Side-chain substitutions in a minibinder for a staphylococcal DUF1798 protein

The site on this target, a DUF1798 domain-containing protein from Staphylococcus, poses a mixed chemical problem. Its helices and loops display aromatic rings among charged groups, so a binder must cover nonpolar surface without stranding polar atoms away from water. The structures and effects described here are computed predictions, plausible but not measured.

Target: MDTMLINDLINELHTIEDRYNIVKNSETNYDFYEVVYPYSQAIDTKLENLIKLKPQIIQLSYMNANKFDLLIKSYKELSVDCHFYRTSKKLFNEKLKAVNYDLNYIYQTIEG

Starting binder: NEEEEELEELLRAYAKMYHRLAARIRKRARENGDAEQARKELKFAKRVMDILMEDLEEMLEEEEEQ

The predicted pose of the binder on its target:
């Protein structure tokens, strides 16, 4: 199972958090065409590769199909949410923490 | 009340953003002659709006729990 992909997604959460902090402090949204769209496309590509590992990931004791689907959904939402200053800080942080927790669980469990 | 005014402000801001994005997509489609790319961009714009609207629904549910 490819742990490099999972570690890459964990590290990418830092970029997501940084973008949100910038937009929240500046109250200036990112450009749709130059920033939001290409970023979300890159994230979708990474997530499609993670989805290929779903059969193995949902076998882990803390995981199941519903939790995995929520992880994917939440990551996709974060990749958009982080670009809008009107995104609720509470909602953003809750999604970020949940996604980070799940990805670290998967990573640690696979690494053993 | 103040919470209803904040919700209406957010809805107006998101509607304005979507309208501007749709207009830009249509303009770029005319300039580039690429209907397939315009369709992909519009689909993504809809995805953005769906995400932001779901966030608003969640905020309303949290306020009801108080």

The 66-residue binder meets the site with two helices. Each variant is made from, and compared with, the best design so far, called the template. Residues belong to the binder unless assigned to the target.

1. E41Q, I51L and L52I alter helix 2. E41 hydrogen-bonds to target Y33, I51 rests against target E77 and V80, and L52 grazes target F84. The short version: likely much worse binding. No reliable bound arrangement emerges, so contacts cannot show which substitution is responsible.

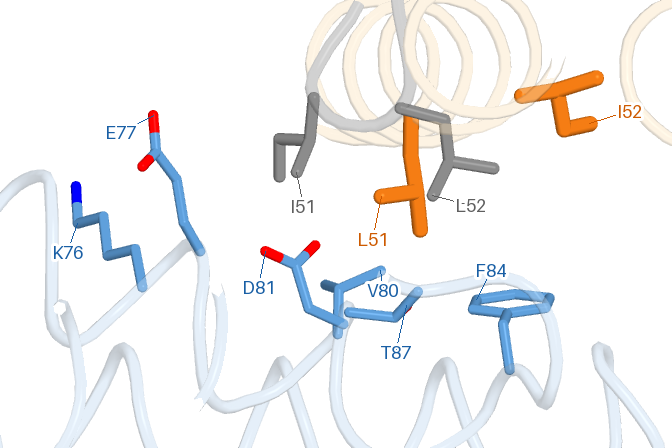
I51L and L52I near target E77, V80 and F84, with old side chains gray, new ones orange and target residues blue. Here and below, any dashes link polar atoms that lie close in one sampled model; the text counts only contacts that most of the models share.

2. L10Y, R24D, E41I and E62R span both helices. L10 touches target R86, E41 meets target Y33 and Y37, and R24 and E62 form salt bridges with target D31 and K90, respectively. This mutant looks like a step backward in the prediction. Its placement is uncertain, though reversing the charges in both salt bridges may contribute.

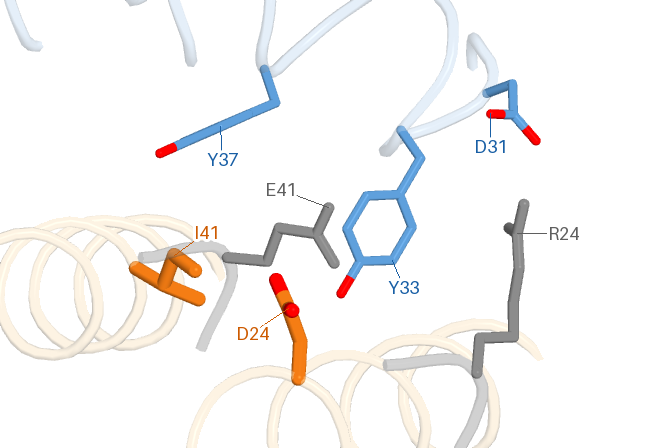
E41I and R24D beside target D31, Y33 and Y37.

3. E58A shortens a side chain lying against target L91. It likely leaves complex formation unaffected, and the starting design remains the template. Alanine still reaches that leucine, suggesting that the carboxylate adds little.

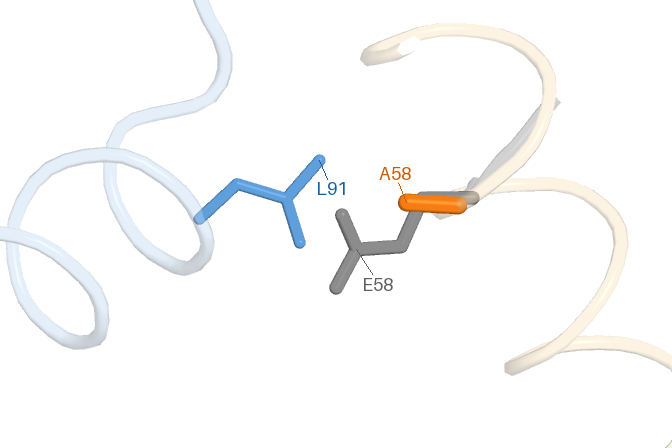
E58A beside target L91.

4. E41Y replaces the glutamate that hydrogen-bonds to target Y33 and also touches target Y37. The variant is predicted to gain considerable affinity and becomes the template. Y41 nestles among target F32, Y33 and Y37, while I25 settles against target F32 and Y33. A ring probably covers this aromatic cluster better than a carboxylate, which is costly to remove from water. The gain comes despite losing the R24 salt bridge and the backbone hydrogen bond between I25 and target Y33.

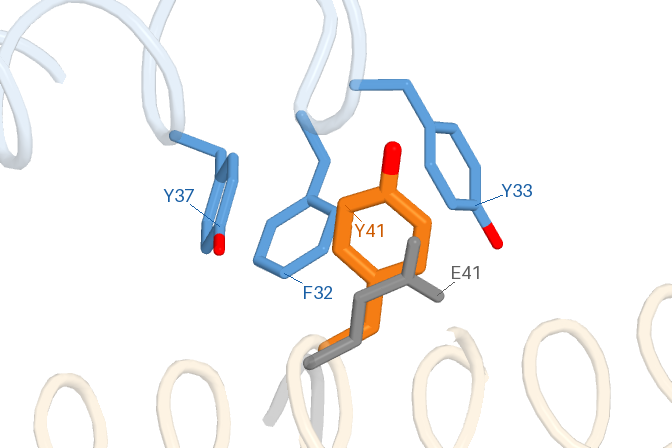
E41Y with target F32, Y33 and Y37.

5. E4L, R24D, D55E and E64L come together. E4 and E64 make no steady contact, and R24 now only brushes target Y33. D55 pairs with target K95 but lies near the acidic target residues E77 and D81. The short version: likely better binding, and all four enter the template. D24 hydrogen-bonds to target Y33. E55 gives up the salt bridge, lies along target T87, S88 and L91, and hydrogen-bonds to the backbone of target S88. Its extra reach may relieve repulsion, although no substitution can be credited alone.

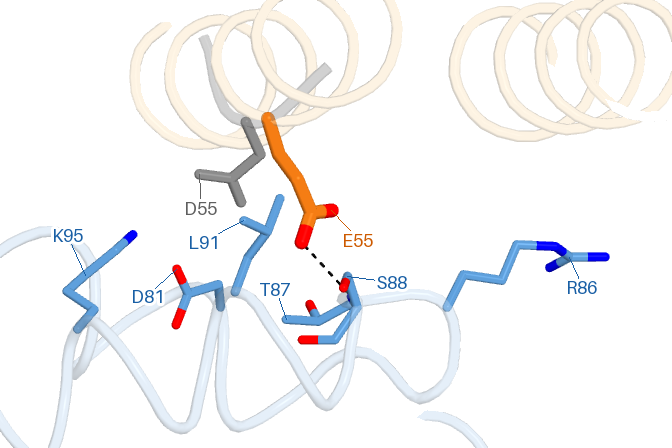
D55E among target D81, T87, S88, L91 and K95.

6. A15V enlarges a helix 1 residue with no lasting target contact. The modelled mutant looks like a wash and is not kept. Valine also stays clear of the target, which probably explains the tolerance.

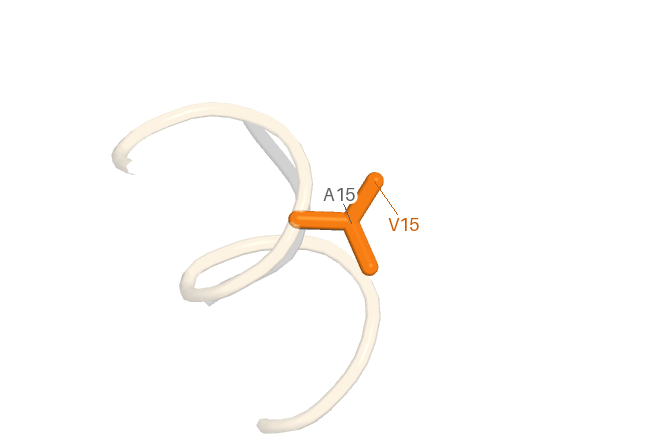
A15V, with no target residue close enough to draw.

7. K40E, E55K and E58D change charged residues in helix 2. K40 grazes target Y37, E55 bonds to the backbone of target S88, and E58 touches target L91. The combination likely disfavors complex formation. K55 keeps only the contact with target L91, D58 disengages, and E62 loses its salt bridge to target K90. Losing the hold on the target loop is a plausible cause.

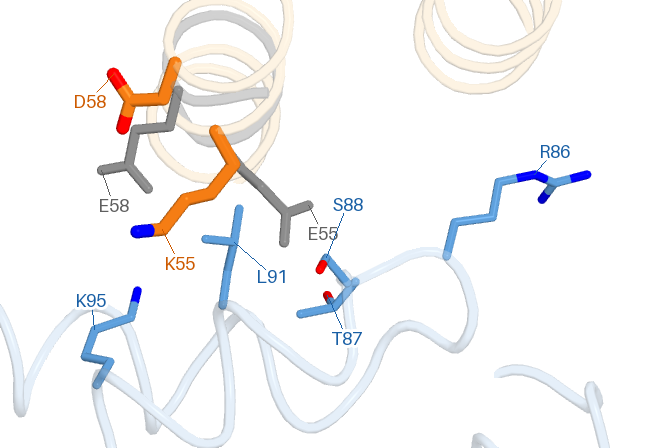
E55K and E58D near target T87, S88, L91 and K95.

8. F44L, I51V and L52Q alter the nonpolar face of helix 2. F44 spans target F32, V36, Y37, S40 and V80, I51 meets target E77 and V80, and L52 meets target F84. The variant is expected to lose much affinity. Neither L44 nor V51 reaches target V80, Q52 only skims target F84, and R47 loses its hydrogen bond to target S40. Thinner hydrophobic coverage probably outweighs the contacts gained elsewhere.

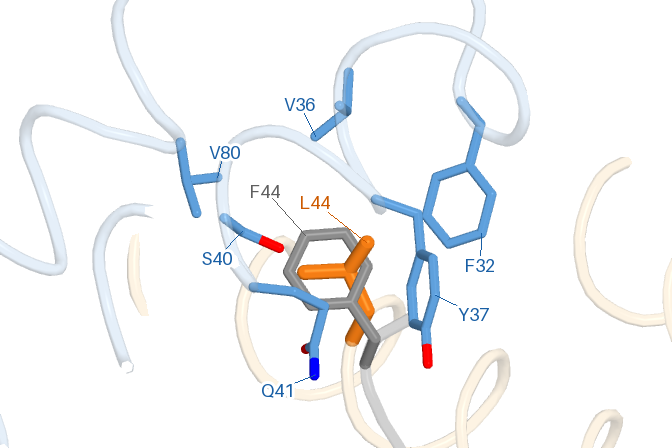
F44L among target F32, V36, Y37, S40 and V80.

9. D24M replaces the aspartate that hydrogen-bonds to target Y33. The short version: likely far worse binding. The binder can no longer be placed with confidence. Methionine cannot reproduce the carboxylate's hydrogen bond, but that is at most a partial explanation, since earlier templates dock without it.

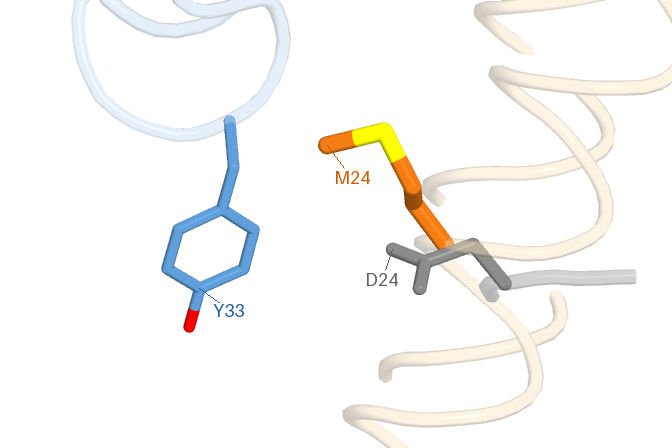
D24M beside target Y33.

10. L10F, M17L, R28F and L52A change residues facing the target's loops. L10 touches target R86, R28 touches target Y33, and M17 and L52 both meet target F84. This mutant looks like a long step backward in predicted binding. L17 keeps its partner, but A52 loses it, F28 disengages, and F10 and Y14 no longer sit firmly against target R86. The damage may be cumulative.

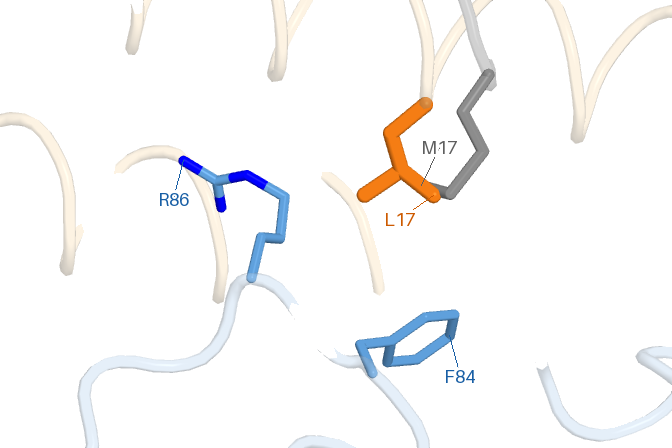
M17L beside target F84 and R86.

11. M17W puts a large ring where methionine touches target F84. It likely leaves complex formation about the same, so M17 stays. Tryptophan reaches target F32 as well as F84, illustrating that added contact need not improve a design.

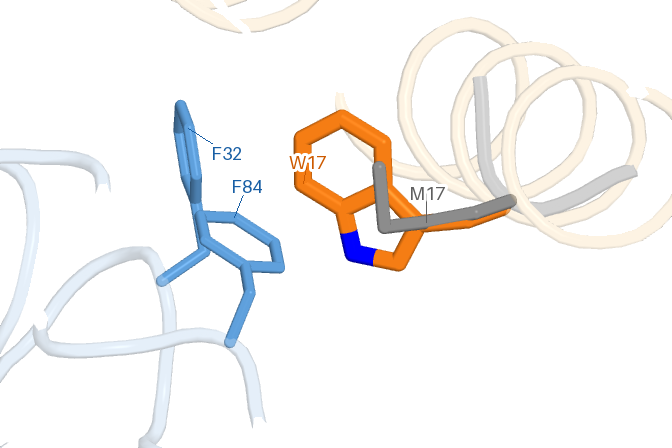
M17W with target F32 and F84.

12. D24E, Y41R, F44I and I51V are combined. D24 bonds to target Y33, Y41 and F44 cover the target's aromatic cluster, and I51 meets target E77 and V80. The variant is predicted to keep roughly the template's affinity and is not adopted. The binder shifts: R41 and I44 retain part of the aromatic contact, E24 disengages, and L10, Y14 and M17 lose their partners. Meanwhile, E3 forms a salt bridge with target R86 and E6 hydrogen-bonds to target Y85, which may compensate.

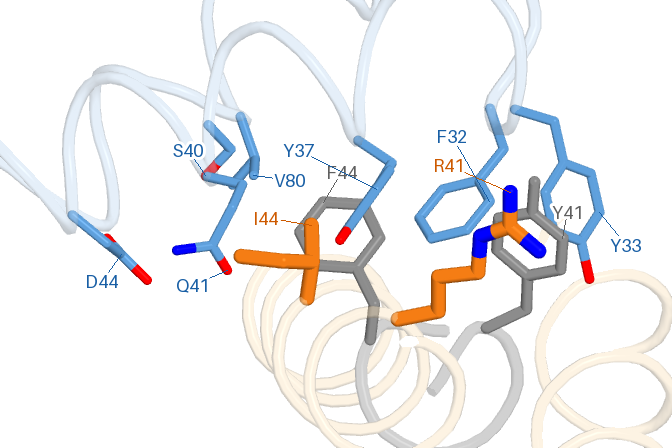
F44I and Y41R near target F32, Y33, Y37 and S40.

13. A13E, R30A and A45L involve both helices. A13 brushes target R86, R30 has no steady partner on the target, and A45 touches target F32. The short version: likely better binding, and all three join the template. E13 forms a salt bridge with target R86 and a hydrogen bond with target Y85, while L45 presents a larger nonpolar group to target F32. Either could help, but their contributions are not separated.

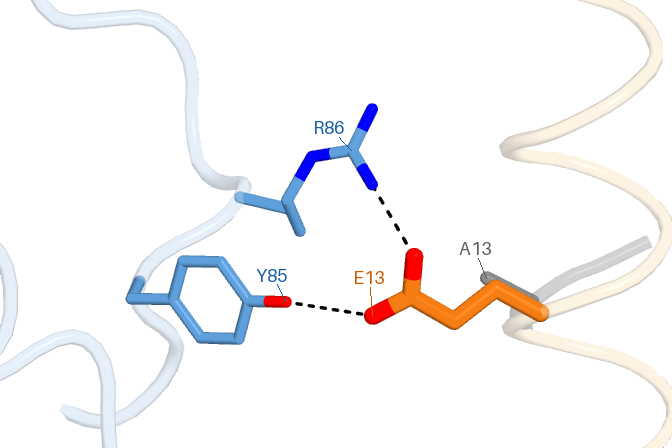
A13E beside target Y85 and R86.

14. H19E adds negative charge at a helix 1 position without steady target contact. In the prediction, this mutant looks like a wash, and H19 stays. Glutamate finds no partner either, consistent with a position outside the interface.

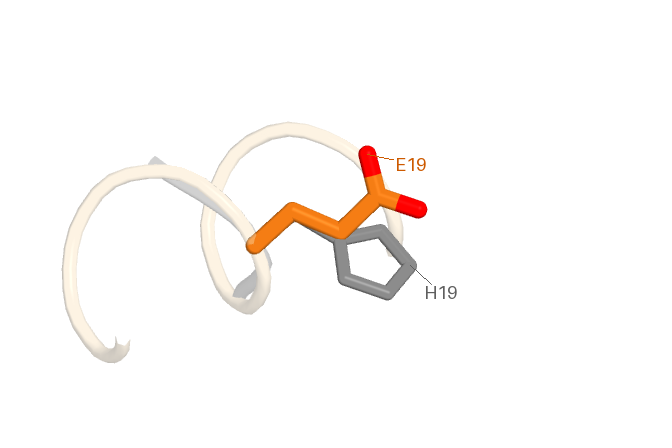
H19E, with no target residue near enough to show.

15. A22K puts a long, charged side chain at another helix 1 position lacking target contact. It likely disfavors complex formation strongly. K22 does not engage the target, yet the helix's contacts rearrange: E13 loses target Y85, while L10 and Y14 take over target F84 and F32 from M17 and L21. Lysine may disturb how the helix sits, so a residue outside the interface can still matter.

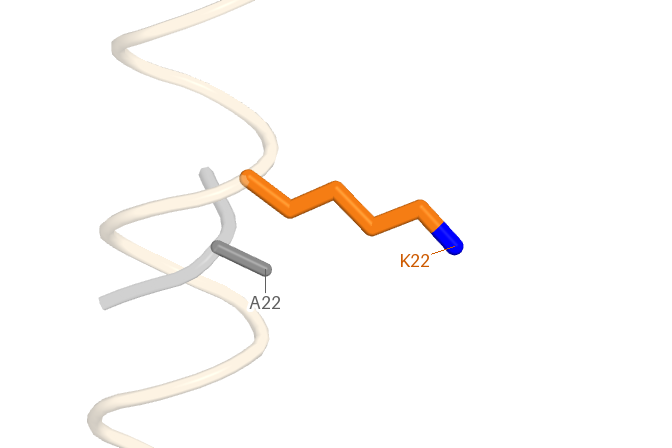
A22K, with the old binder laid onto the new pose and no target residue close enough to draw.

16. E13D, L21M, L45I and L52G are made together. E13 bonds to target Y85 and R86, L21 and L45 touch target F32, and L52 touches target F84. The variant is expected to lose a great deal of affinity. M21 and I45 still meet target F32, but I25 and Y41 no longer do, and D13 and G52 lose their partners. Aspartate may be too short, and glycine both removes nonpolar surface and tends to destabilize helices.

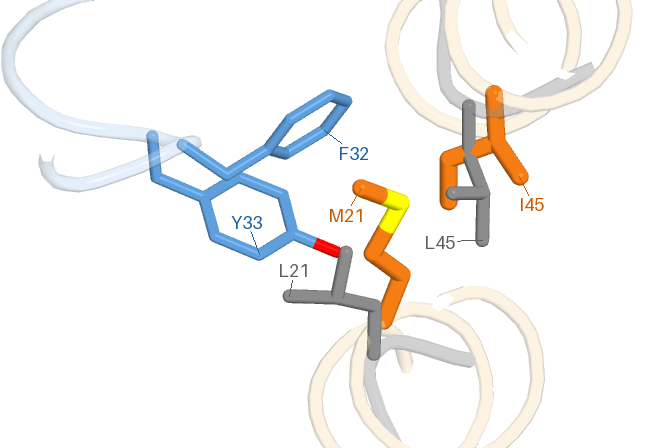
L21M and L45I near target F32 and Y33.

17. Y14F, R47N and E58D each trim a side chain. Y14 lies against target R86 and E58 against target L91, while R47 hydrogen-bonds to target S40 and pairs with target D44. The short version: likely worse binding. F14 keeps its contact, but N47 loses both partners, D58 only grazes its own, and E13 loses its bond to target Y85. Removing arginine's reach and charge is a plausible, though not isolated, cause.

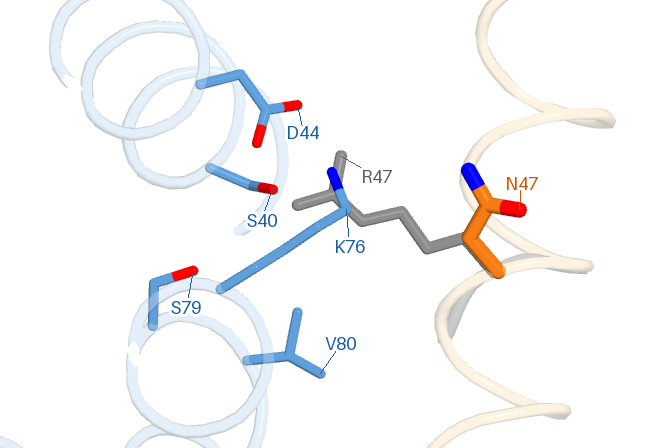
R47N near target S40, D44, K76, S79 and V80.

The best design comes from variant 13 and carries E4L, A13E, R24D, R30A, E41Y, A45L, D55E and E64L. It is predicted to bind far better than the start, with a confidently modelled interface.

Final binder: NEELEELEELLREYAKMYHRLAADIRKRAAENGDAEQARKYLKFLKRVMDILMEELEEMLEEELEQ

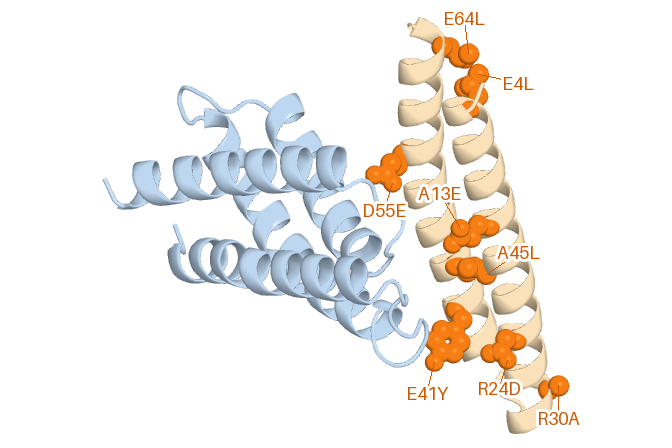
The final complex, with the target pale blue, the binder pale orange and side chains that differ from the start as orange spheres.

The predictions favor broad nonpolar coverage of target F32, Y33 and Y37. Tyrosine at binder position 41 has the clearest support, and it is accompanied by L21, I25, F44 and L45. M17, V48, I51 and L52 extend the hydrophobic face over target V80 and F84.

Around this core, the predictions favor polar side chains of suitable length: E13 for target Y85 and R86, D24 for target Y33, R47 for target S40 and D44, and E55 for the backbone of target S88. Most of these preferences are inferred from combined substitutions.

The clearest things to avoid are lysine at binder position 22 and methionine at 24. The predictions also favor keeping L52, since every variant that replaces it fares far worse, although none changes it alone.